The target is a YqgE/AlgH family protein from a Planctomycetales bacterium.

Target sequence: MNSLQGSLLVASPHLKDSPFSRSVVFLVRHDEQGAFGVVLNRPVRGAIRESLSPEVTGAADCDVQVKFGGPVMNSIVALEQQATNVAACTEPAACEAALRRAFQSTPSTPSRAVRIFIGHAGWQAGQLESELAQGVWMTTTATPAHVFGDDEQLWASTVREIGRSVLRESLGIARFPADPTMN

Starting minibinder: MSKEEKLKKAIKEFDKEWKKKLKELIKNAKKEGYTAGEIGFLIKISMNVAKINLEKLIKEFKQ

This is the structural model for those sequences.
Amino acid sequence: MNSLQGSLLVASPHLKDSPFSRSVVFLVRHDEQGAFGVVLNRPVRGAIRESLSPEVTGAADCDVQVKFGGPVMNSIVALEQQATNVAACTEPAACEAALRRAFQSTPSTPSRAVRIFIGHAGWQAGQLESELAQGVWMTTTATPAHVFGDDEQLWASTVREIGRSVLRESLGIARFPADPTMN
Amino acid sequence: MSKEEKLKKAIKEFDKEWKKKLKELIKNAKKEGYTAGEIGFLIKISMNVAKINLEKLIKEFKQ
Repeated sequence: MNSLQGSLLVASPHLKDSPFSRSVVFLVRHDEQGAFGVVLNRPVRGAIRESLSPEVTGAADCDVQVKFGGPVMNSIVALEQQATNVAACTEPAACEAALRRAFQSTPSTPSRAVRIFIGHAGWQAGQLESELAQGVWMTTTATPAHVFGDDEQLWASTVREIGRSVLRESLGIARFPADPTMN
Repeated sequence: MSKEEKLKKAIKEFDKEWKKKLKELIKNAKKEGYTAGEIGFLIKISMNVAKINLEKLIKEFKQ
């Protein structure tokens, strides 16, 4: 089995009327027992947002962002920027260490970025593979820019980049359609 | 017909149906106003799905 751990799942434009519509998911784990990941582009909502006041999550002036990672609410995941990749911290001690590294930065030695995800998305054994076979998701390599950048346009920009790469790769094989907004 | 000839025929029929579905996908996406980037993305998904299903077809045929 080829694991997709550390990859992005990018929702198909055809996925509608779903909490995962236009979502981008970072896969924390993928093996024969299943998978779990965190949705990168959803804010915390409602009562959950209220419970994450500065007294609970630290000072309002820290750079740590908190996101809604998915509907299974029994988890906290920290994603931490490494030099060229992204590390996932799923154990409480590892998440605390990542936060301490983020808080210990100085203007002359800034720490790596950290994002905290409350909740996750889960797949049972074989479920993600079935969804891939049905075209629910496309995969791509995850970068720090995907995880720690502005997530307002994350889905649209990732869809566009993957779509443009297909057109470049296929120029010698078949013509692809022109921009439909121009005709 | 030999087992190998049956597999070759199944692969050709798979390829023909996939290309037909791809043409319909592009036609419908243009009609619905998808952007060029979105159409390219949907083509990529279609190619990935075709790869997965073709591998399943070959595996089942060898069993």

All structures and binding outcomes here are computer predictions, and none has been measured.

## Lys44 and Asn48

Does changing the binder's Lys44 to Gln and Asn48 to Gln outperform the parent, our starting design? No, it is predicted to underperform. In the parent, both residues sit on the second helix and touch the target's Met138, and Lys44 also reaches Ile162 and Val166. The mutant has no reliable docked position, and we cannot yet separate the two substitutions.

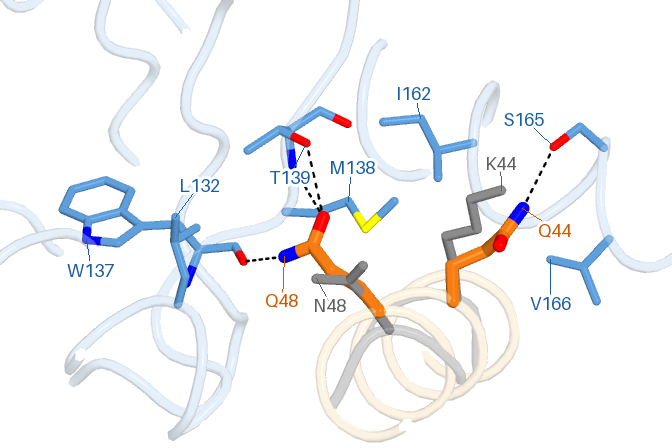
Lys44 to Gln and Asn48 to Gln near the target's Met138, Ile162 and Val166, with old side chains gray, new ones orange and target residues blue. In every panel, a dashed line is a polar contact in that particular model; the description keeps to bonds found in a majority of the models.

## Ala36 and Met47

Should we worry about Ala36 to Ile together with Met47 to Tyr? Yes, binding is predicted to worsen. Ala36 only grazes the target's Leu167, and Met47 makes no lasting contact with the target. Both replacements are bulkier, so crowding is possible, but the mutant's placement is too uncertain to blame either.

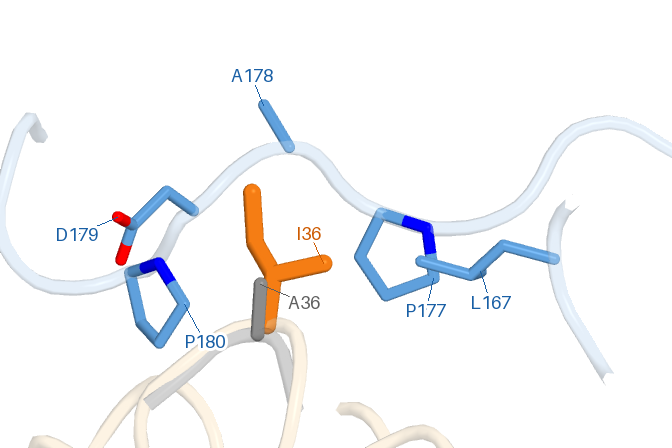
Ala36 to Ile, overlaid on the parent's pose, near the target's Leu167 and Pro177.

## Glu38 and Leu42

True or false: Glu38 to Leu with Leu42 to Gln costs some binding. True, the model expects a loss. Glu38 brushes the target's Arg22, Trp155 and Val159, while Leu42 rests against its Pro13 and His14. No convincing complex emerges. A polar amide may suit those rings less well than leucine, though the lost charge at position 38 could also matter.

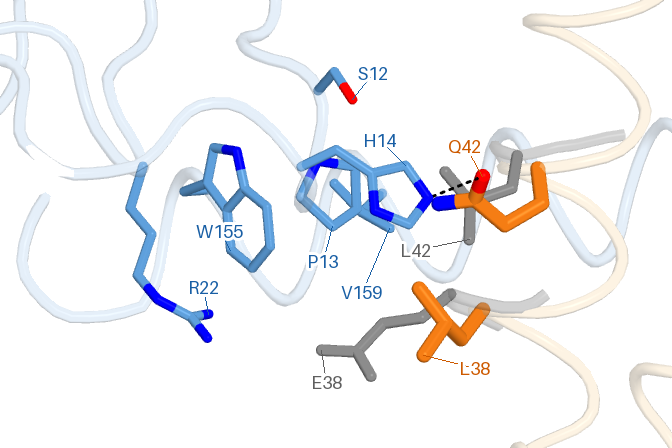
Glu38 to Leu and Leu42 to Gln near the target's Pro13, His14, Arg22 and Trp155.

## Lys44

Does Lys44 to Gln alone beat the parent? No, predicted binding is weaker, so this substitution is enough to cause a loss. Lysine has a long hydrocarbon stem, which can lie against the target's nonpolar Met138, Ile162 and Val166. Glutamine is shorter and uncharged, and may cover them poorly, although the mutant docks too uncertainly to confirm this.

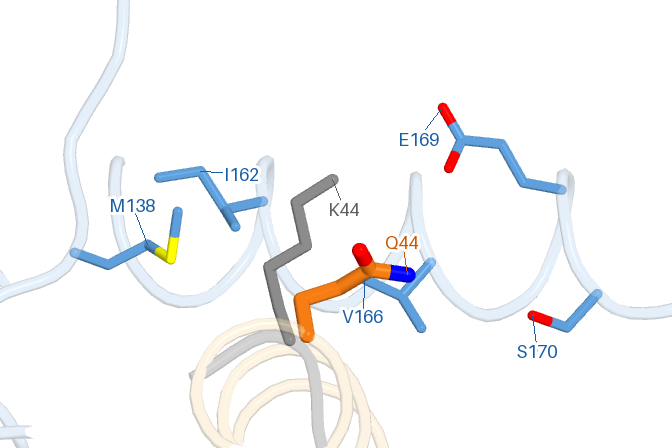
Lys44 to Gln, overlaid on the parent's pose, near the target's Met138, Ile162 and Val166.

## Phe41

Is Phe41 to Ile a cause for concern? Yes, binding is expected to suffer. The binder's Phe41 nestles among the target's Val10, Pro13, Met138, Val159 and Ile162, and the mutant finds no dependable pose. Isoleucine is hydrophobic too, but its smaller, branched shape probably cannot fill in for a flat ring.

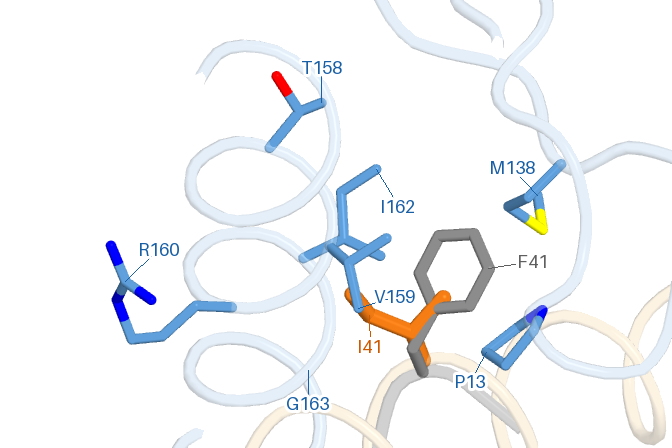
Phe41 to Ile, overlaid on the parent's pose, near the target's Pro13, Met138 and Val159.

## Another side chain at 41

True or false: Phe41 to Trp gives up some binding. True, according to the prediction. Tryptophan keeps an aromatic ring, yet this mutant also lacks a clear placement. With smaller and larger replacements both losing, the target's pocket appears to select for shape and size.

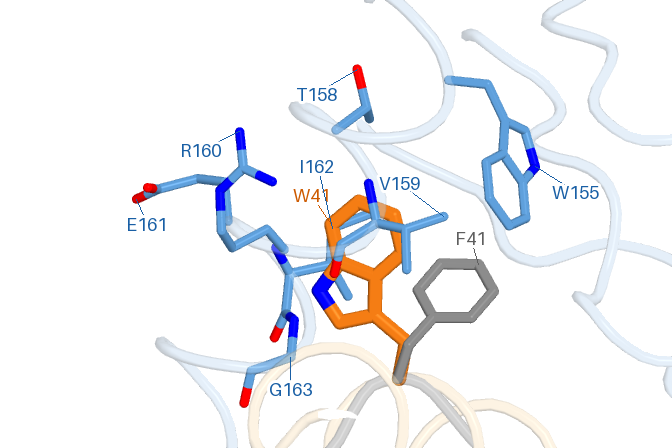
Phe41 to Trp, overlaid on the parent's pose, near the target's Trp155, Val159 and Ile162.

## Thr35 and Ile45

Does Thr35 to Asp with Ile45 to Ala outdo the parent? No, its computed binding falls short. Thr35, in a binder loop, hardly reaches the target's Thr181, whereas Ile45 presses against its Ser12, Gly135 and Met138. Alanine could leave a gap there, but with paired substitutions and no trustworthy pose, that remains a guess.

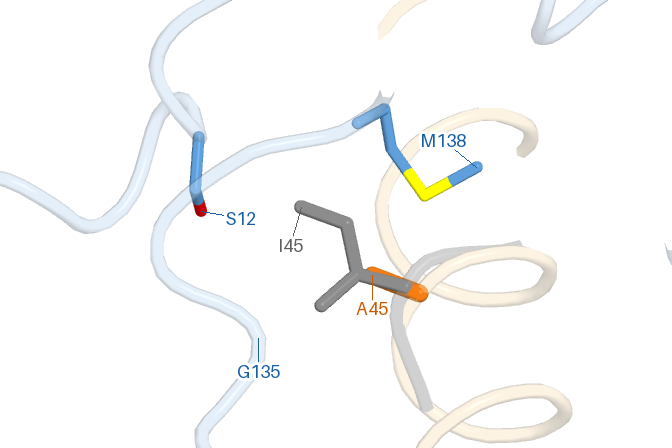
Ile45 to Ala near the target's Ser12, Gly135 and Met138.

## Back to Lys44

Might Lys44 to Arg spoil binding? No, predicted binding is about the same. The binder docks differently, however: Arg44 forms a salt bridge with the target's Glu96 instead of lying on Met138, Ile162 and Val166. The tie therefore does not show that arginine can do lysine's job at the original site. The parent keeps Lys44.

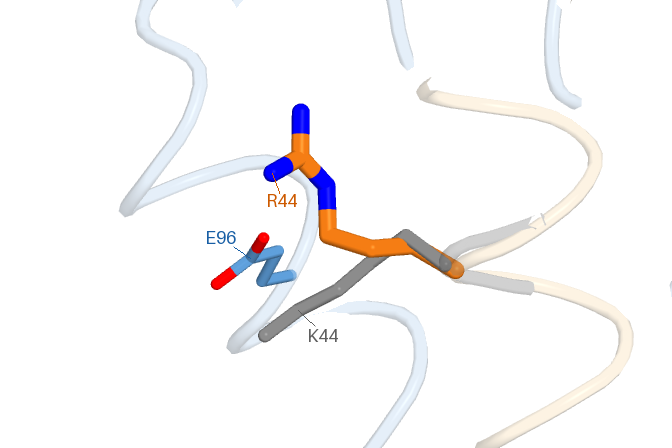
Lys44 to Arg beside the target's Glu96, with the parent overlaid on the new pose.

## Gly37 and Ile45

True or false: Gly37 to Tyr with Ile45 to Leu weakens binding. False; the model predicts a gain. Gly37 only skims the target's Val159, Arg160 and Gly163, but Tyr37 lies against its Arg160 and Arg164, whose long side chains suit an aromatic ring. Leu45 keeps isoleucine's contacts with the target's Ser12, Gly135 and Met138. Either substitution could contribute, and both pass into the new parent.

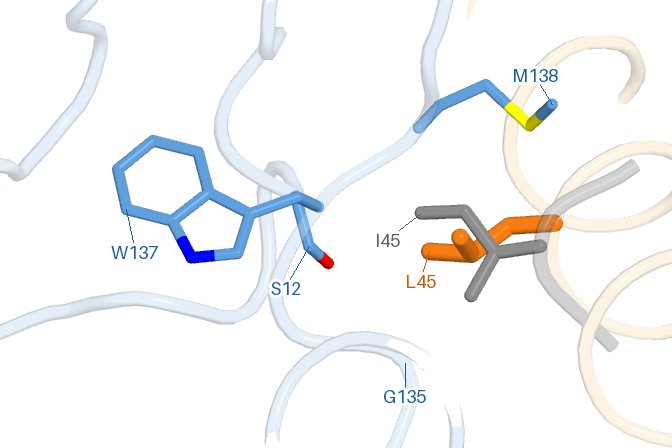
Ile45 to Leu near the target's Ser12, Gly135, Trp137 and Met138.

## Lys23 and Lys44

Does Lys23 to Tyr with Lys44 to Asn improve on this parent? No, it is predicted to bind far worse, with no credible docking. Lys23, on the first helix, has no persistent target contact. Lys44 does, making short, polar asparagine the likelier cause, though this pair cannot prove it.

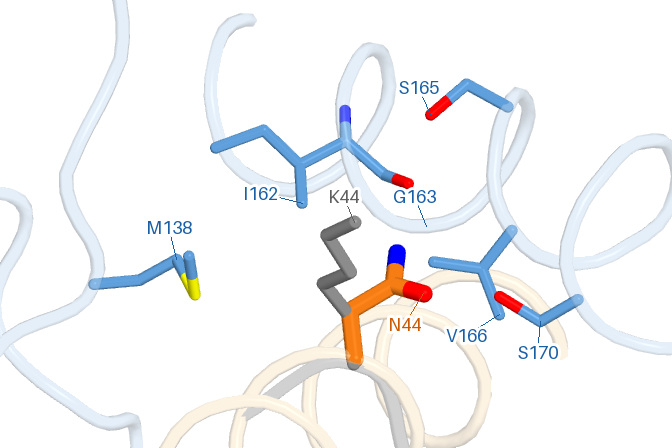
Lys44 to Asn, overlaid on the parent's pose, near the target's Met138, Ile162 and Val166.

## Lys44 in the current parent

Need we worry about Lys44 to Gln with Tyr37 and Leu45 in place? Yes, the model again expects weaker binding and cannot settle on a pose. The revised helix apparently still depends on lysine lying across the target's Met138, Ile162 and Val166.

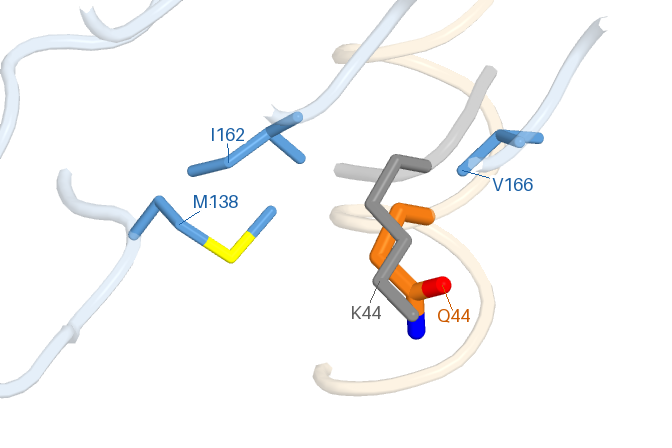
Lys44 to Gln near the target's Met138, Ile162 and Val166.

## Asn48

True or false: Asn48 to Gln alone costs binding. False; computed binding improves. Like asparagine, Gln48 touches the target's Met138, but it adds hydrogen bonds to the backbone of Trp137 and Thr139 and to the Thr139 side chain. One extra methylene seems to bring the amide within reach of this strand. Its earlier pairing with Lys44 to Gln may have hidden that benefit. Gln48 joins the parent.

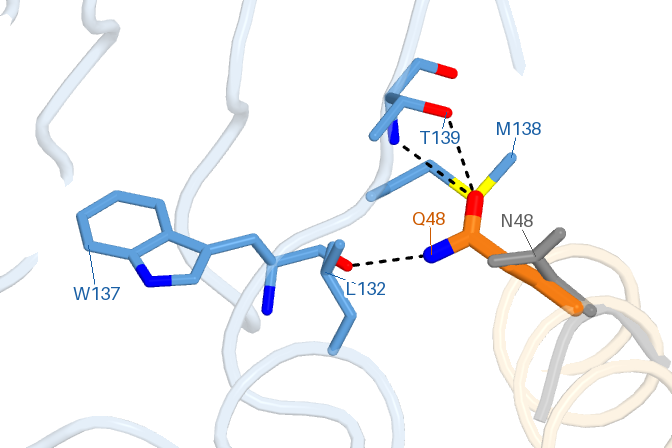
Asn48 to Gln near the target's Trp137, Met138 and Thr139.

## Glu38

Does Glu38 to Lys outperform the parent? No, predicted binding drops sharply. Glu38 makes only glancing contact with the target's Val159, while the mutant docks differently, with Lys38 against Phe68 and Met73. So light a contact hardly explains the loss. Perhaps a positive charge is unwelcome near the target arginines that border the original site.

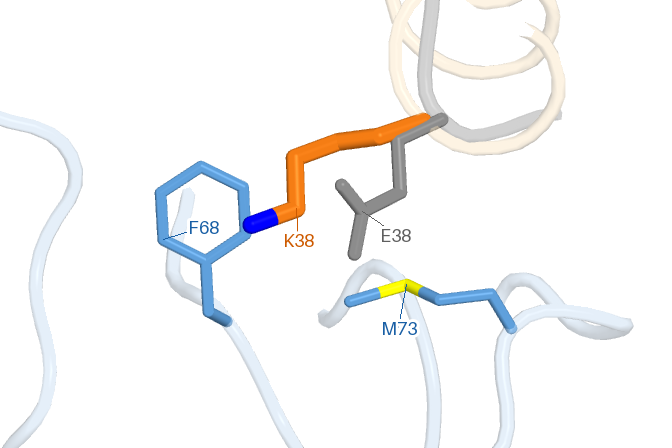
Glu38 to Lys near the target's Phe68 and Met73, with the parent overlaid on the new pose.

## Trp18

Should Trp18 to Ile worry us? Yes, binding is expected to weaken. Neither side chain at this first-helix position holds a contact with the target, yet the pose shifts. The contacts offer no explanation, though tryptophan may help brace the binder's own helices.

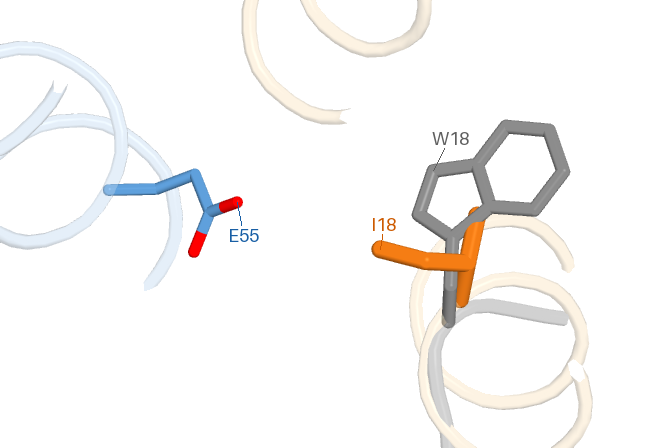
Trp18 to Ile near the target's Glu55, with the parent overlaid on the new pose.

## Lys44 revisited

True or false: Lys44 to Asn by itself sacrifices binding. True, and the predicted loss is large, with no reliable pose. It needs no help from a change at position 23. Asparagine is shorter than glutamine and loses more against its parent, consistent with a need for length over the target's Met138, Ile162 and Val166. Loss of charge may contribute too.

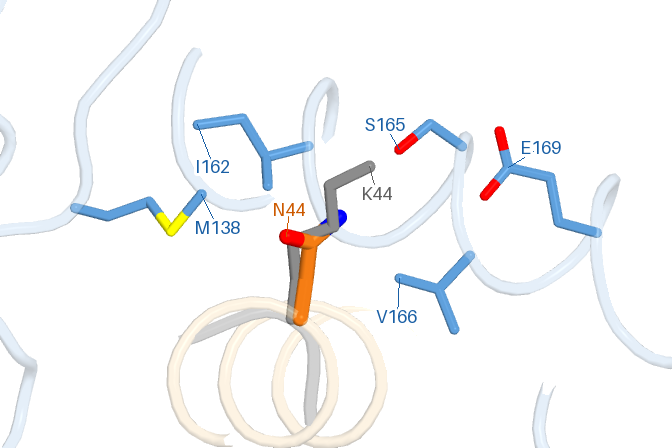
Lys44 to Asn, overlaid on the parent's pose, near the target's Met138, Ile162 and Val166.

## Leu42 and Lys51

Does Leu42 to Gly with Lys51 to Gln surpass the parent? No, modelled binding is much poorer, and the docking is unresolved. Lys51 has no regular target partner, but Leu42 covers the target's Pro13 and His14. Glycine removes that side chain and tends to loosen helices, making it the more plausible cause, although it is not tested alone.

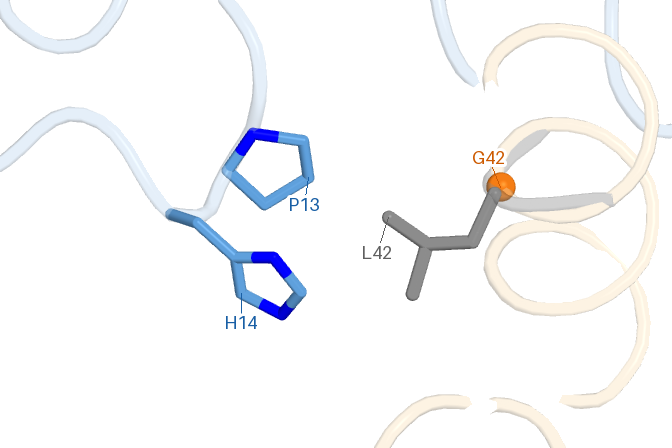
Leu42 to Gly, overlaid on the parent's pose, near the target's Pro13 and His14.

## Val49

Could Val49 to Ala damage binding? No, it is predicted to enhance it. Ala49 keeps valine's contact with the target's Ala133, and the binder's Leu45 now also reaches the target's Trp137. The smaller, helix-friendly side chain may let the helix settle closer. Ala49 is kept.

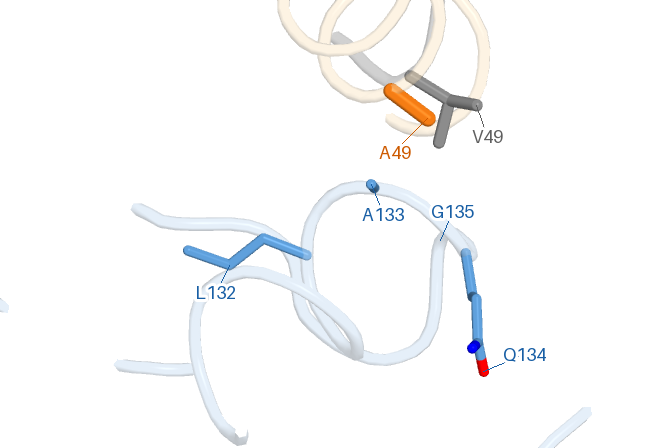
Val49 to Ala near the target's Leu132, Ala133 and Gly135.

## What the target asks of a binder

The best design carries Gly37 to Tyr, Ile45 to Leu, Asn48 to Gln and Val49 to Ala. It is predicted to bind far better than the start, with a confidently modelled interface.

Final sequence: MSKEEKLKKAIKEFDKEWKKKLKELIKNAKKEGYTAYEIGFLIKLSMQAAKINLEKLIKEFKQ

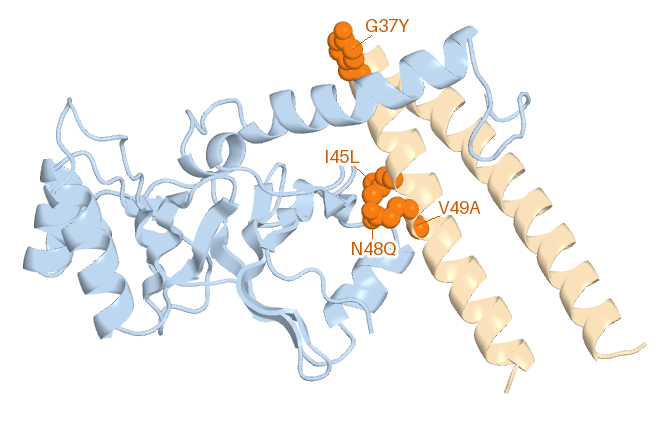
The whole final complex, with the target pale blue, the binder pale orange and side chains that differ from the start as orange spheres.

The predictions favor an interface carried by the binder's second helix. They prefer phenylalanine at 41 in the hydrophobic pocket, lysine at 44 across the target's Met138, Ile162 and Val166, glutamine at 48 to hydrogen-bond with the target's strand, and a small alanine at 49. Tyr37 against the target's arginines and Leu45 beside its Met138 are favored as a pair.

Around this core, the binder's Tyr34 and Leu42 cover the target's Pro13 and His14. Its Ala36, Ile43 and Ile52 meet the target's Leu167, Val166 and Leu132 respectively, and its Asn53 hydrogen-bonds to the backbone of the target's Ala133.

The predictions argue against resizing Phe41, putting a shorter amide at 44, reversing the charge at 38 or swapping Trp18 for isoleucine. More tentatively, since the evidence comes from paired substitutions, they discourage stripping hydrophobic bulk from positions 42 and 45.